The target is a PadR N-terminal domain-containing transcription regulator from a Thermoproteota archaeon. Its binding site spans helices and adjoining loops, with nonpolar side chains bordered by charged ones.

Target sequence: MAPGRGPEMGRRWRWGARGAGLYGLYPTLVLLMISKGHTHGYEIKRRIEELTGSPLPEGLIYVTLRRLEASGLVVSTPVPGDPRGKRVYQLTPAGWQVLSARLAELRAMKGFIDAVLRFYEGGP

Starting design, a 70-residue minibinder: QSHYYFGGGFFESEEDFVDFMKEVIEINAKEYGFTPKQLKAILKSLEKHPENFISYEEFEKQMKKFKKLQ

In silico complex, binder last:
């Protein structure tokens, strides 16, 4: 594609770390909350908003959970007799593996960030 | 597939982001009480300018803007 019309120059998604970074991490945060026993969409959304300090559009959790289930990372079962049609989510073995890999990546990133900041703080 | 799904490139294709966001907007439109005209307009805006939907602040601004459409 010609210059100035490239599909992703990352600038749009590097705008403010909160906005761009959170949407890229959101599926991992959903898996994390399920692993901690937050198995309903409303609870998961609230816990993520509390963790990140950022509100999320309504429905984002619903669409994310559907896509995670379609990818085989979570499974859901309806709550018997619930008039709202609430569903309970659980991680599959693949979901656990993906969560573990993503958390290891986050831990490595933290280590890198710490090293850079320590170097700055210890400079002459 | 799963790499693309979780990496920083979760929405690296404009089409993938637009498809995801159409679903989110449709849910929010019901909550906001959008008319069919308002919904059609905001979805057209998403297709033309997906960059206006990549943060919560911009998303909310767009919803409020199109809710006022007569």
């Amino acid at each position: 594609m010609a210059p100035g019309r490239g599909p992703e120059m990352g600038r749009r998604w590097r705008w403010g770390a909160r906005g761009a970074g959170l949407y890229g991490l959101y599926p991992t945060l959903v898996l994390l909350m399920i692993s901690k026993g937050h198995t309903h969409g409303y609870e998961i959304k609230r816990r993520i908003e509390e963790l990140t300090g950022s509100p999320l559009p309504e429905g984002l959790i619903y669409v994310t959970l559907r896509r995670l289930e379609a990818s085989g990372l979570v499974v859901s079962t309806p709550v018997p007799g619930d008039p709202r049609g609430k569903r309970v989510y659980q991680l599959t073995p693949a979901g656990w593996q993906v969560l573990s890999a993503r958390l290891a990546e986050l831990r490595a990133m933290k280590g890198f960030i710490d090293a850079v900041l320590r170097f700055y703080e210890g400079g002459p | 597939q799963s790499h693309y799904y979780f990496g920083g490139g979760f929405f690296e294709s404009e089409e993938d982001f637009v498809d995801f966001m159409k679903e989110v907007i449709e849910i929010n439109a019901k909550e906001y009480g959008f008319t069919p005209k308002q919904l059609k307009a905001i979805l057209k805006s998403l297709e033309k300018h997906p960059e206006n939907f990549i943060s919560y602040e911009e998303f909310e601004k767009q919803m409020k803007k199109f809710k006022k459409l007569q």

Initially, F20 and V24 in the binder's first helix cover target L60 and V63, while binder D16 and E23 pair with target R67 and R66. The binder's third helix rests on the target's P55–P57 loop, and its second strand meets target W13, Y23 and P27. All structures and binding effects here come from computation, not measurement.

The variant with Y to L at position 56 is predicted to be affinity-lowering. In the binder's third helix, tyrosine lies against target P55, L56 and P57, whereas the leucine variant cannot be placed reliably. A broad ring probably suits these prolines better than a branched side chain.

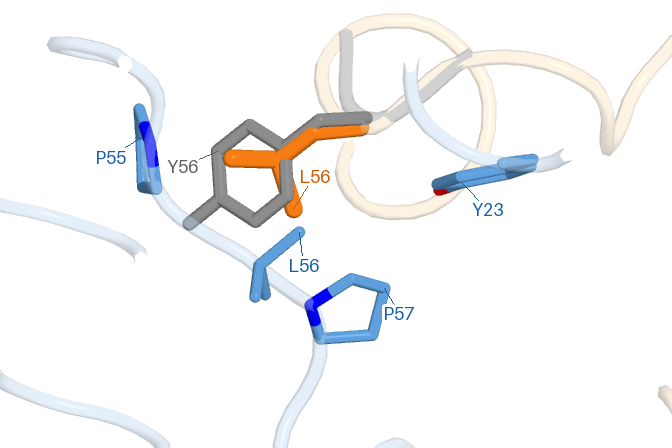
Y (gray) to L (orange) at position 56, overlaid on the earlier pose, with target Y23, P55, L56 and P57 in blue. These views use one predicted model apiece and draw its polar contacts as dashes; the text follows the consensus of the predictions, so the two can differ.

In terms of binding, E to Q at position 23 presumably makes the binder inferior to the incumbent, the best design so far. Glutamate touches target V63 and forms a salt bridge with R66. Glutamine has a similar shape but leaves the pose uncertain, suggesting that the charge matters.

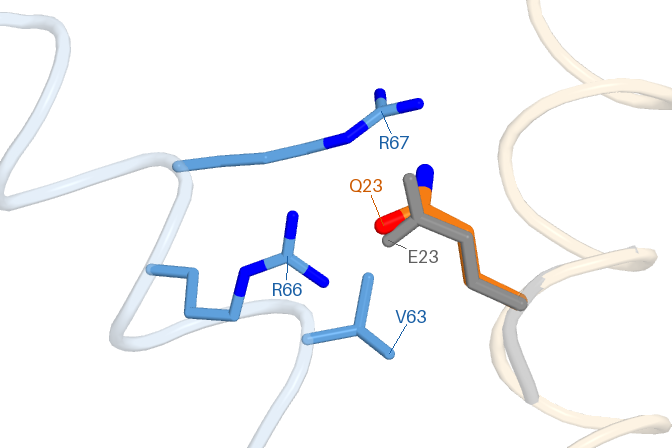
E to Q at position 23, overlaid on the earlier pose, with target V63, R66 and R67.

What E to K at position 31 produces is tighter predicted binding. This first-helix glutamate has no lasting partner, but lysine forms a salt bridge with target E58 as the pose shifts. Reversing the charge plausibly turns repulsion into attraction, and this variant becomes the incumbent.

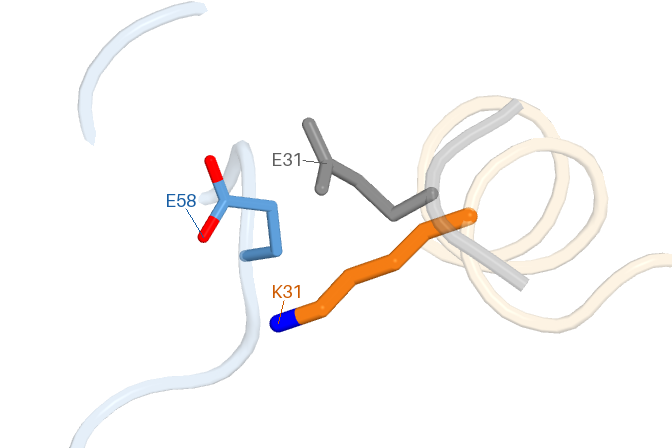
E to K at position 31, with target E58.

For binding, E to D at position 58 of the binder is predicted to be detrimental. Neither acid steadily touches the target from the third helix, yet binder F11 loses target W13, and binder E14 loses its salt bridge to target R14. The effect may be indirect, since aspartate favors helices less than glutamate does.

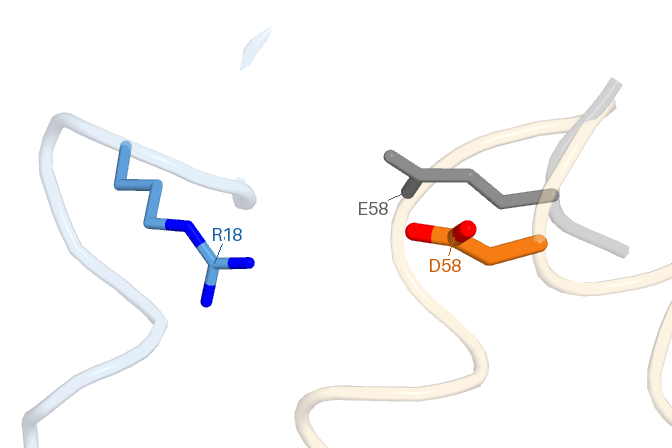
E to D at binder position 58, with target R18.

With P to V at position 50, the modelled binder holds the target far less tightly than the incumbent does. The loop proline nestles against target R14 and W15, while valine yields no dependable pose. Proline's ring may supply both a packing surface and a restraint on the loop.

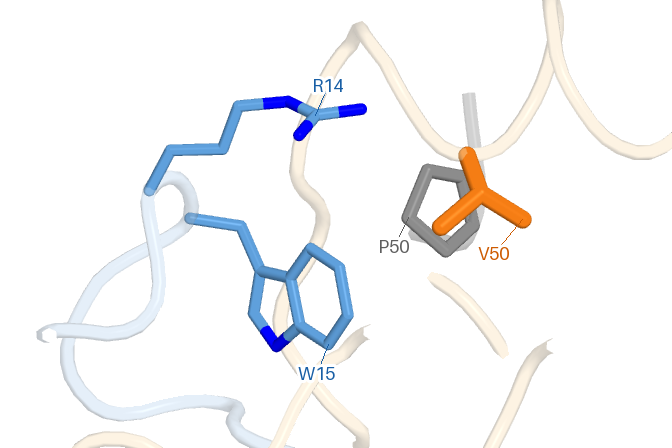
P to V at position 50, overlaid on the earlier pose, with target R14 and W15.

The variant with S to L at position 13 is computed to be strongly affinity-lowering. The loop serine grazes target M9 and W13, and leucine only brushes W13. The pose shifts, separating binder F11 from target A20 and binder E14 from target R14, so the added bulk seems to unsettle its neighbors.

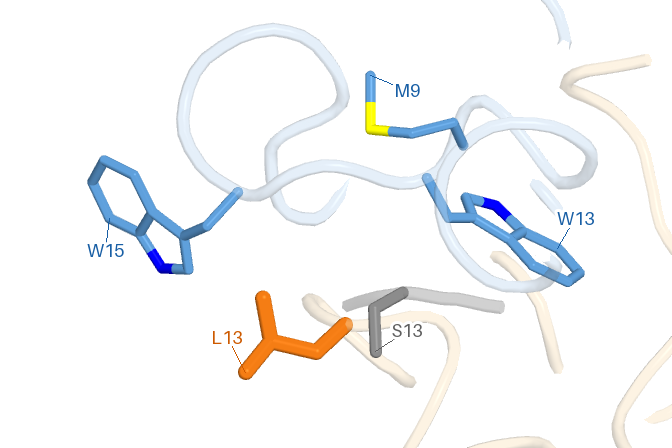
S to L at position 13, with target M9, W13 and W15.

Changing H to S at position 3 is expected to make the binder inferior to the incumbent. Neither loop residue keeps hold of the target, and binder F6 even gains contact with target M109. The contacts do not explain the decline.

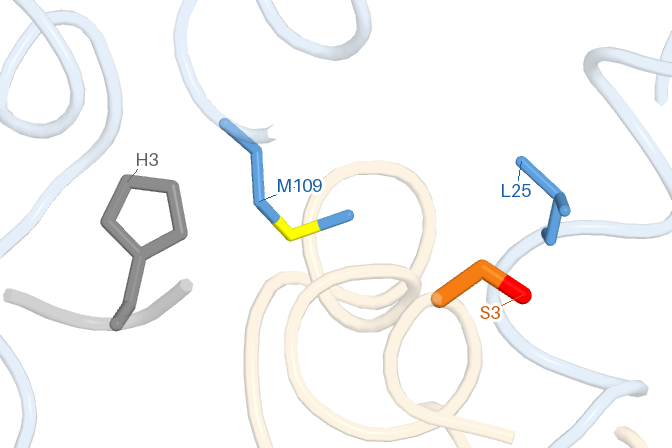
H to S at position 3, the old binder overlaid on the new pose, with target L25 and M109.

What Y to H at position 56 produces is weaker predicted binding. In the incumbent, tyrosine covers target P55, L56 and P57 and has a backbone hydrogen bond with target Y23. Histidine retains only P55, although binder F17 picks up target W15. Like leucine, it appears too small to span the loop.

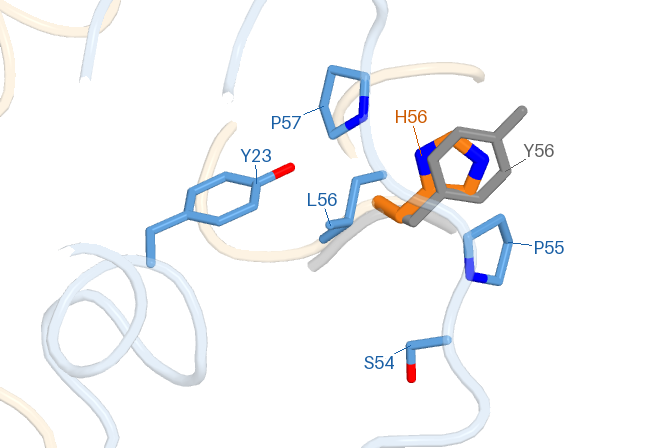
Y to H at position 56, with target Y23 and S54 through P57.

For binding, N to D at position 28 is predicted to be beneficial. Asparagine touches target E58 and hydrogen-bonds to its backbone, while aspartate bonds to the backbones of both E58 and G59 and lies against P57. A carboxylate likely suits the exposed NH groups at the start of this target helix. The pose shifts, bringing binder V24 onto target G59 while binder E14 and F17 release target R14 and Y23. The substitution is carried forward.

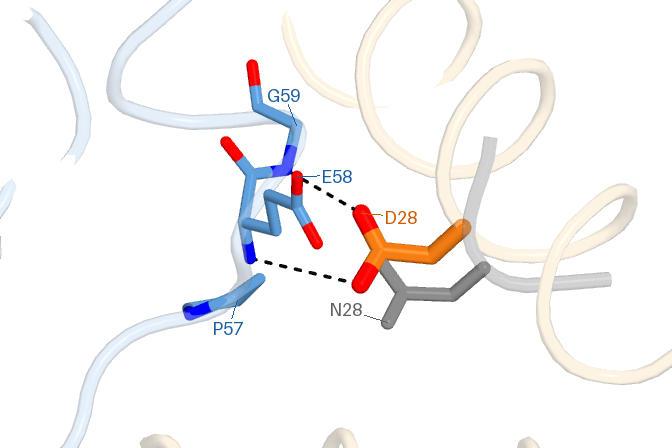
N to D at position 28, with target P57, E58 and G59.

The variant with G to A at position 7 is modelled to bind about as tightly as the incumbent. As the pose adjusts, this loop residue's backbone hydrogen bond moves from target G21 to L25, apparently an even trade. Glycine stays.

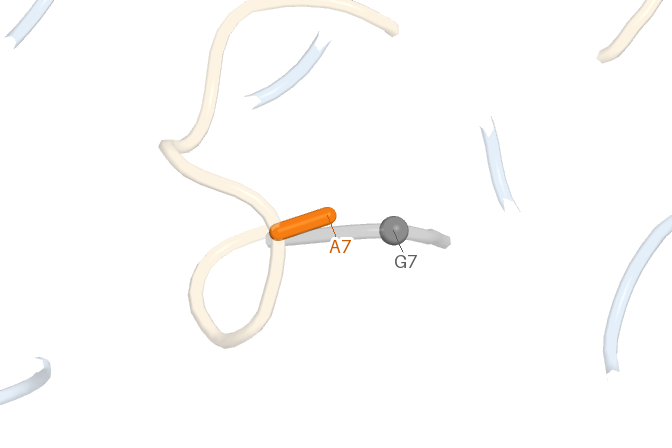
G to A at position 7, the old binder overlaid on the new pose, with no target residue near enough to draw.

The variant with Y to F at position 4 is predicted to be affinity-preserving. In the first strand, tyrosine skims target M1, whereas phenylalanine leans on target M109, and binder E14 regains its salt bridge with target R14. These contacts bring no clear advantage, so tyrosine remains.

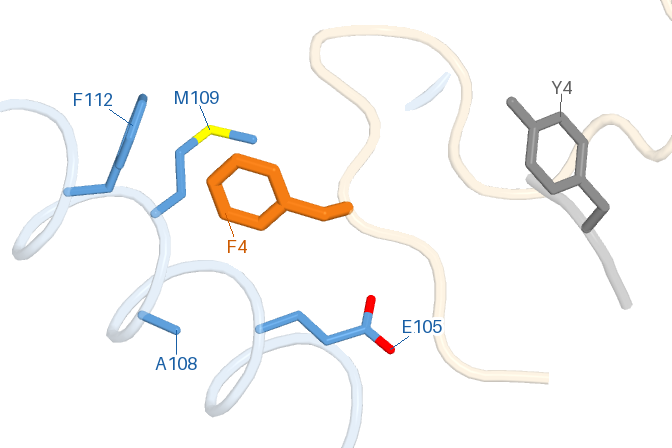
Y to F at position 4, the old binder overlaid on the new pose, with target E105, A108, M109 and F112.

In predicted binding, G to I at position 9 makes the binder superior to the incumbent. The second-strand glycine scarcely reaches target G24, but isoleucine fits against target Y26, P27 and L60 in a different pose. Its branched side chain favors strands and probably buries this nonpolar patch. This variant becomes the incumbent.

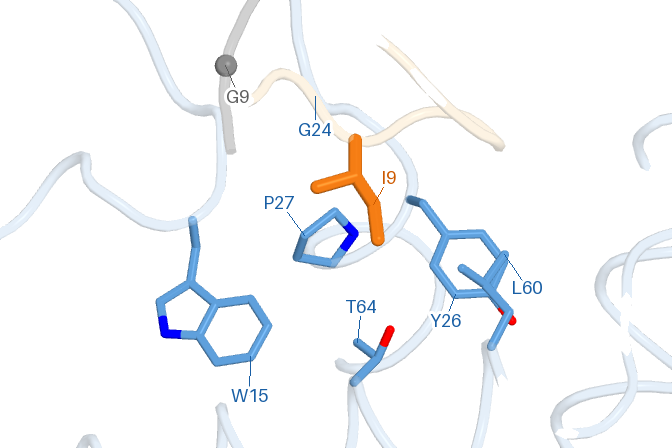
G to I at position 9, the old binder overlaid on the new pose, with target G24, Y26, P27 and L60.

What G to F at position 8 produces is much weaker computed binding. Both loop residues form backbone hydrogen bonds with target L25 and Y26, and phenylalanine adds packing against these and target T52 and S54. The pose shifts, and binder F10 and E12 gain hydrogen bonds with target Y23. These gains leave the result unexplained, though the loop may need a conformation that glycine adopts more easily.

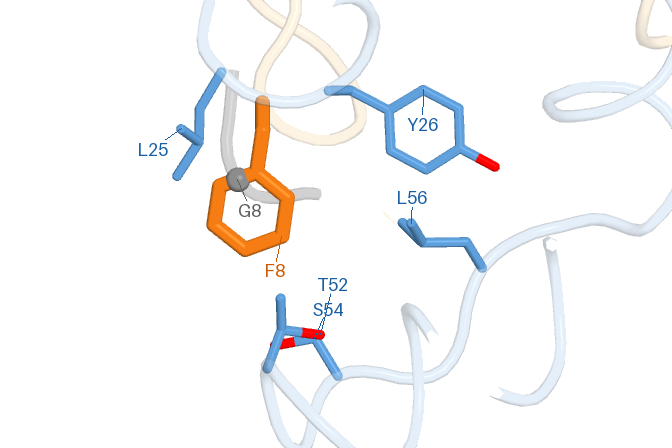
G to F at position 8, with target L25, Y26, T52, S54 and L56.

For binding, D to V at position 19 is expected to be neutral. Both residues sit marginally against target R67, suggesting that this first-helix charge contributes little. Binder F10 and E12 gain contacts with target Y23, and binder F20 with target L22, but the incumbent stands.

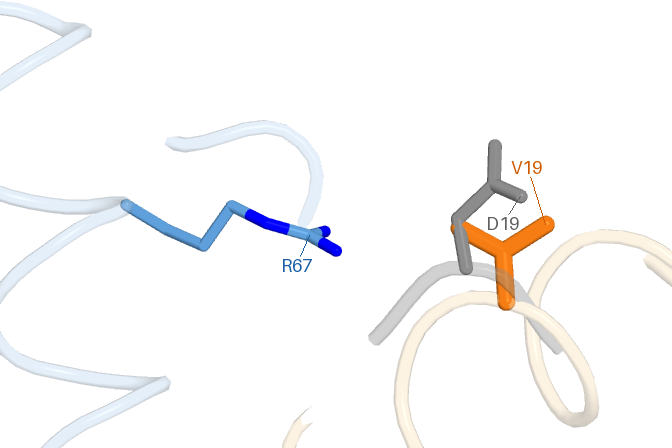
D to V at position 19, with target R67.

With E to R at position 12, the modelled complex is about as tight as the incumbent's. The loop glutamate has no stable contact, while arginine rests on target Y23. Binder F10 adds a backbone hydrogen bond to that tyrosine, and binder F20 meets target L22. These additions seem to count for little, and the substitution is not kept.

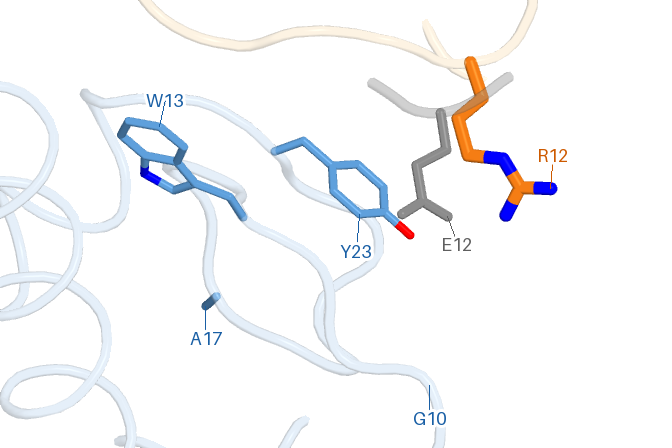
E to R at position 12, with target G10, W13, A17 and Y23.

The variant with Y to M at position 5 is computed to be affinity-preserving. Tyrosine's faint touch on target G24 disappears with methionine, so this first-strand side chain looks peripheral. Elsewhere, binder I9, F10 and E12 gain contacts with target L22, Y23 and R14, respectively. The incumbent is unchanged.

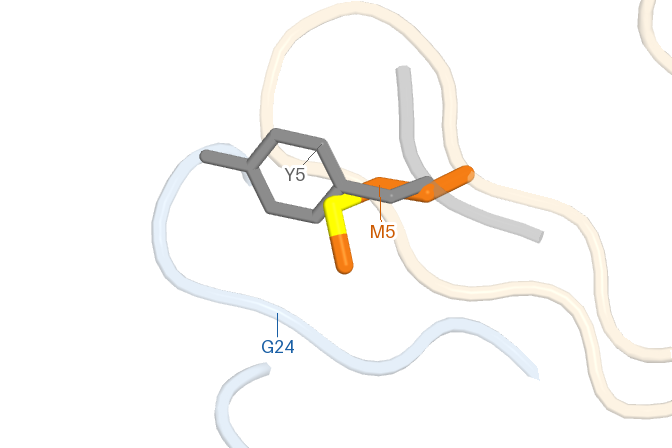
Y to M at position 5, with target G24.

The best design overall combines E to K at position 31, N to D at position 28 and G to I at position 9. It is predicted to bind far better than the starting design, with a confidently modelled interface.

Final sequence: QSHYYFGGIFFESEEDFVDFMKEVIEIDAKKYGFTPKQLKAILKSLEKHPENFISYEEFEKQMKKFKKLQ

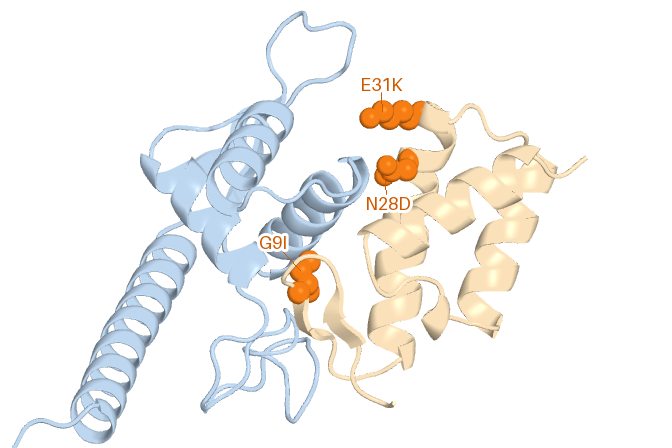
The final complex, with the target in pale blue, the binder in pale orange and the substituted side chains as orange spheres.

For this target, the predictions favor a nonpolar center edged with matched charges. Binder I9, F20 and V24 supply hydrophobic side chains for the surface around target Y26, P27, L60 and V63. Around them, the preferred binder has an acid at 23 for target R66 and R67, aspartate at 28 for the backbone of target E58 and G59, and lysine at 31 for the E58 side chain. Tyrosine at binder position 56 covers the target's P55–P57 loop.

The predictions argue against shrinking that tyrosine, neutralizing binder E23, adding bulk at binder G8 or S13, or exchanging binder P50 for valine. They also favor retaining binder H3 and E58, although neither holds the target steadily, and they show that extra contacts alone need not mean tighter predicted binding.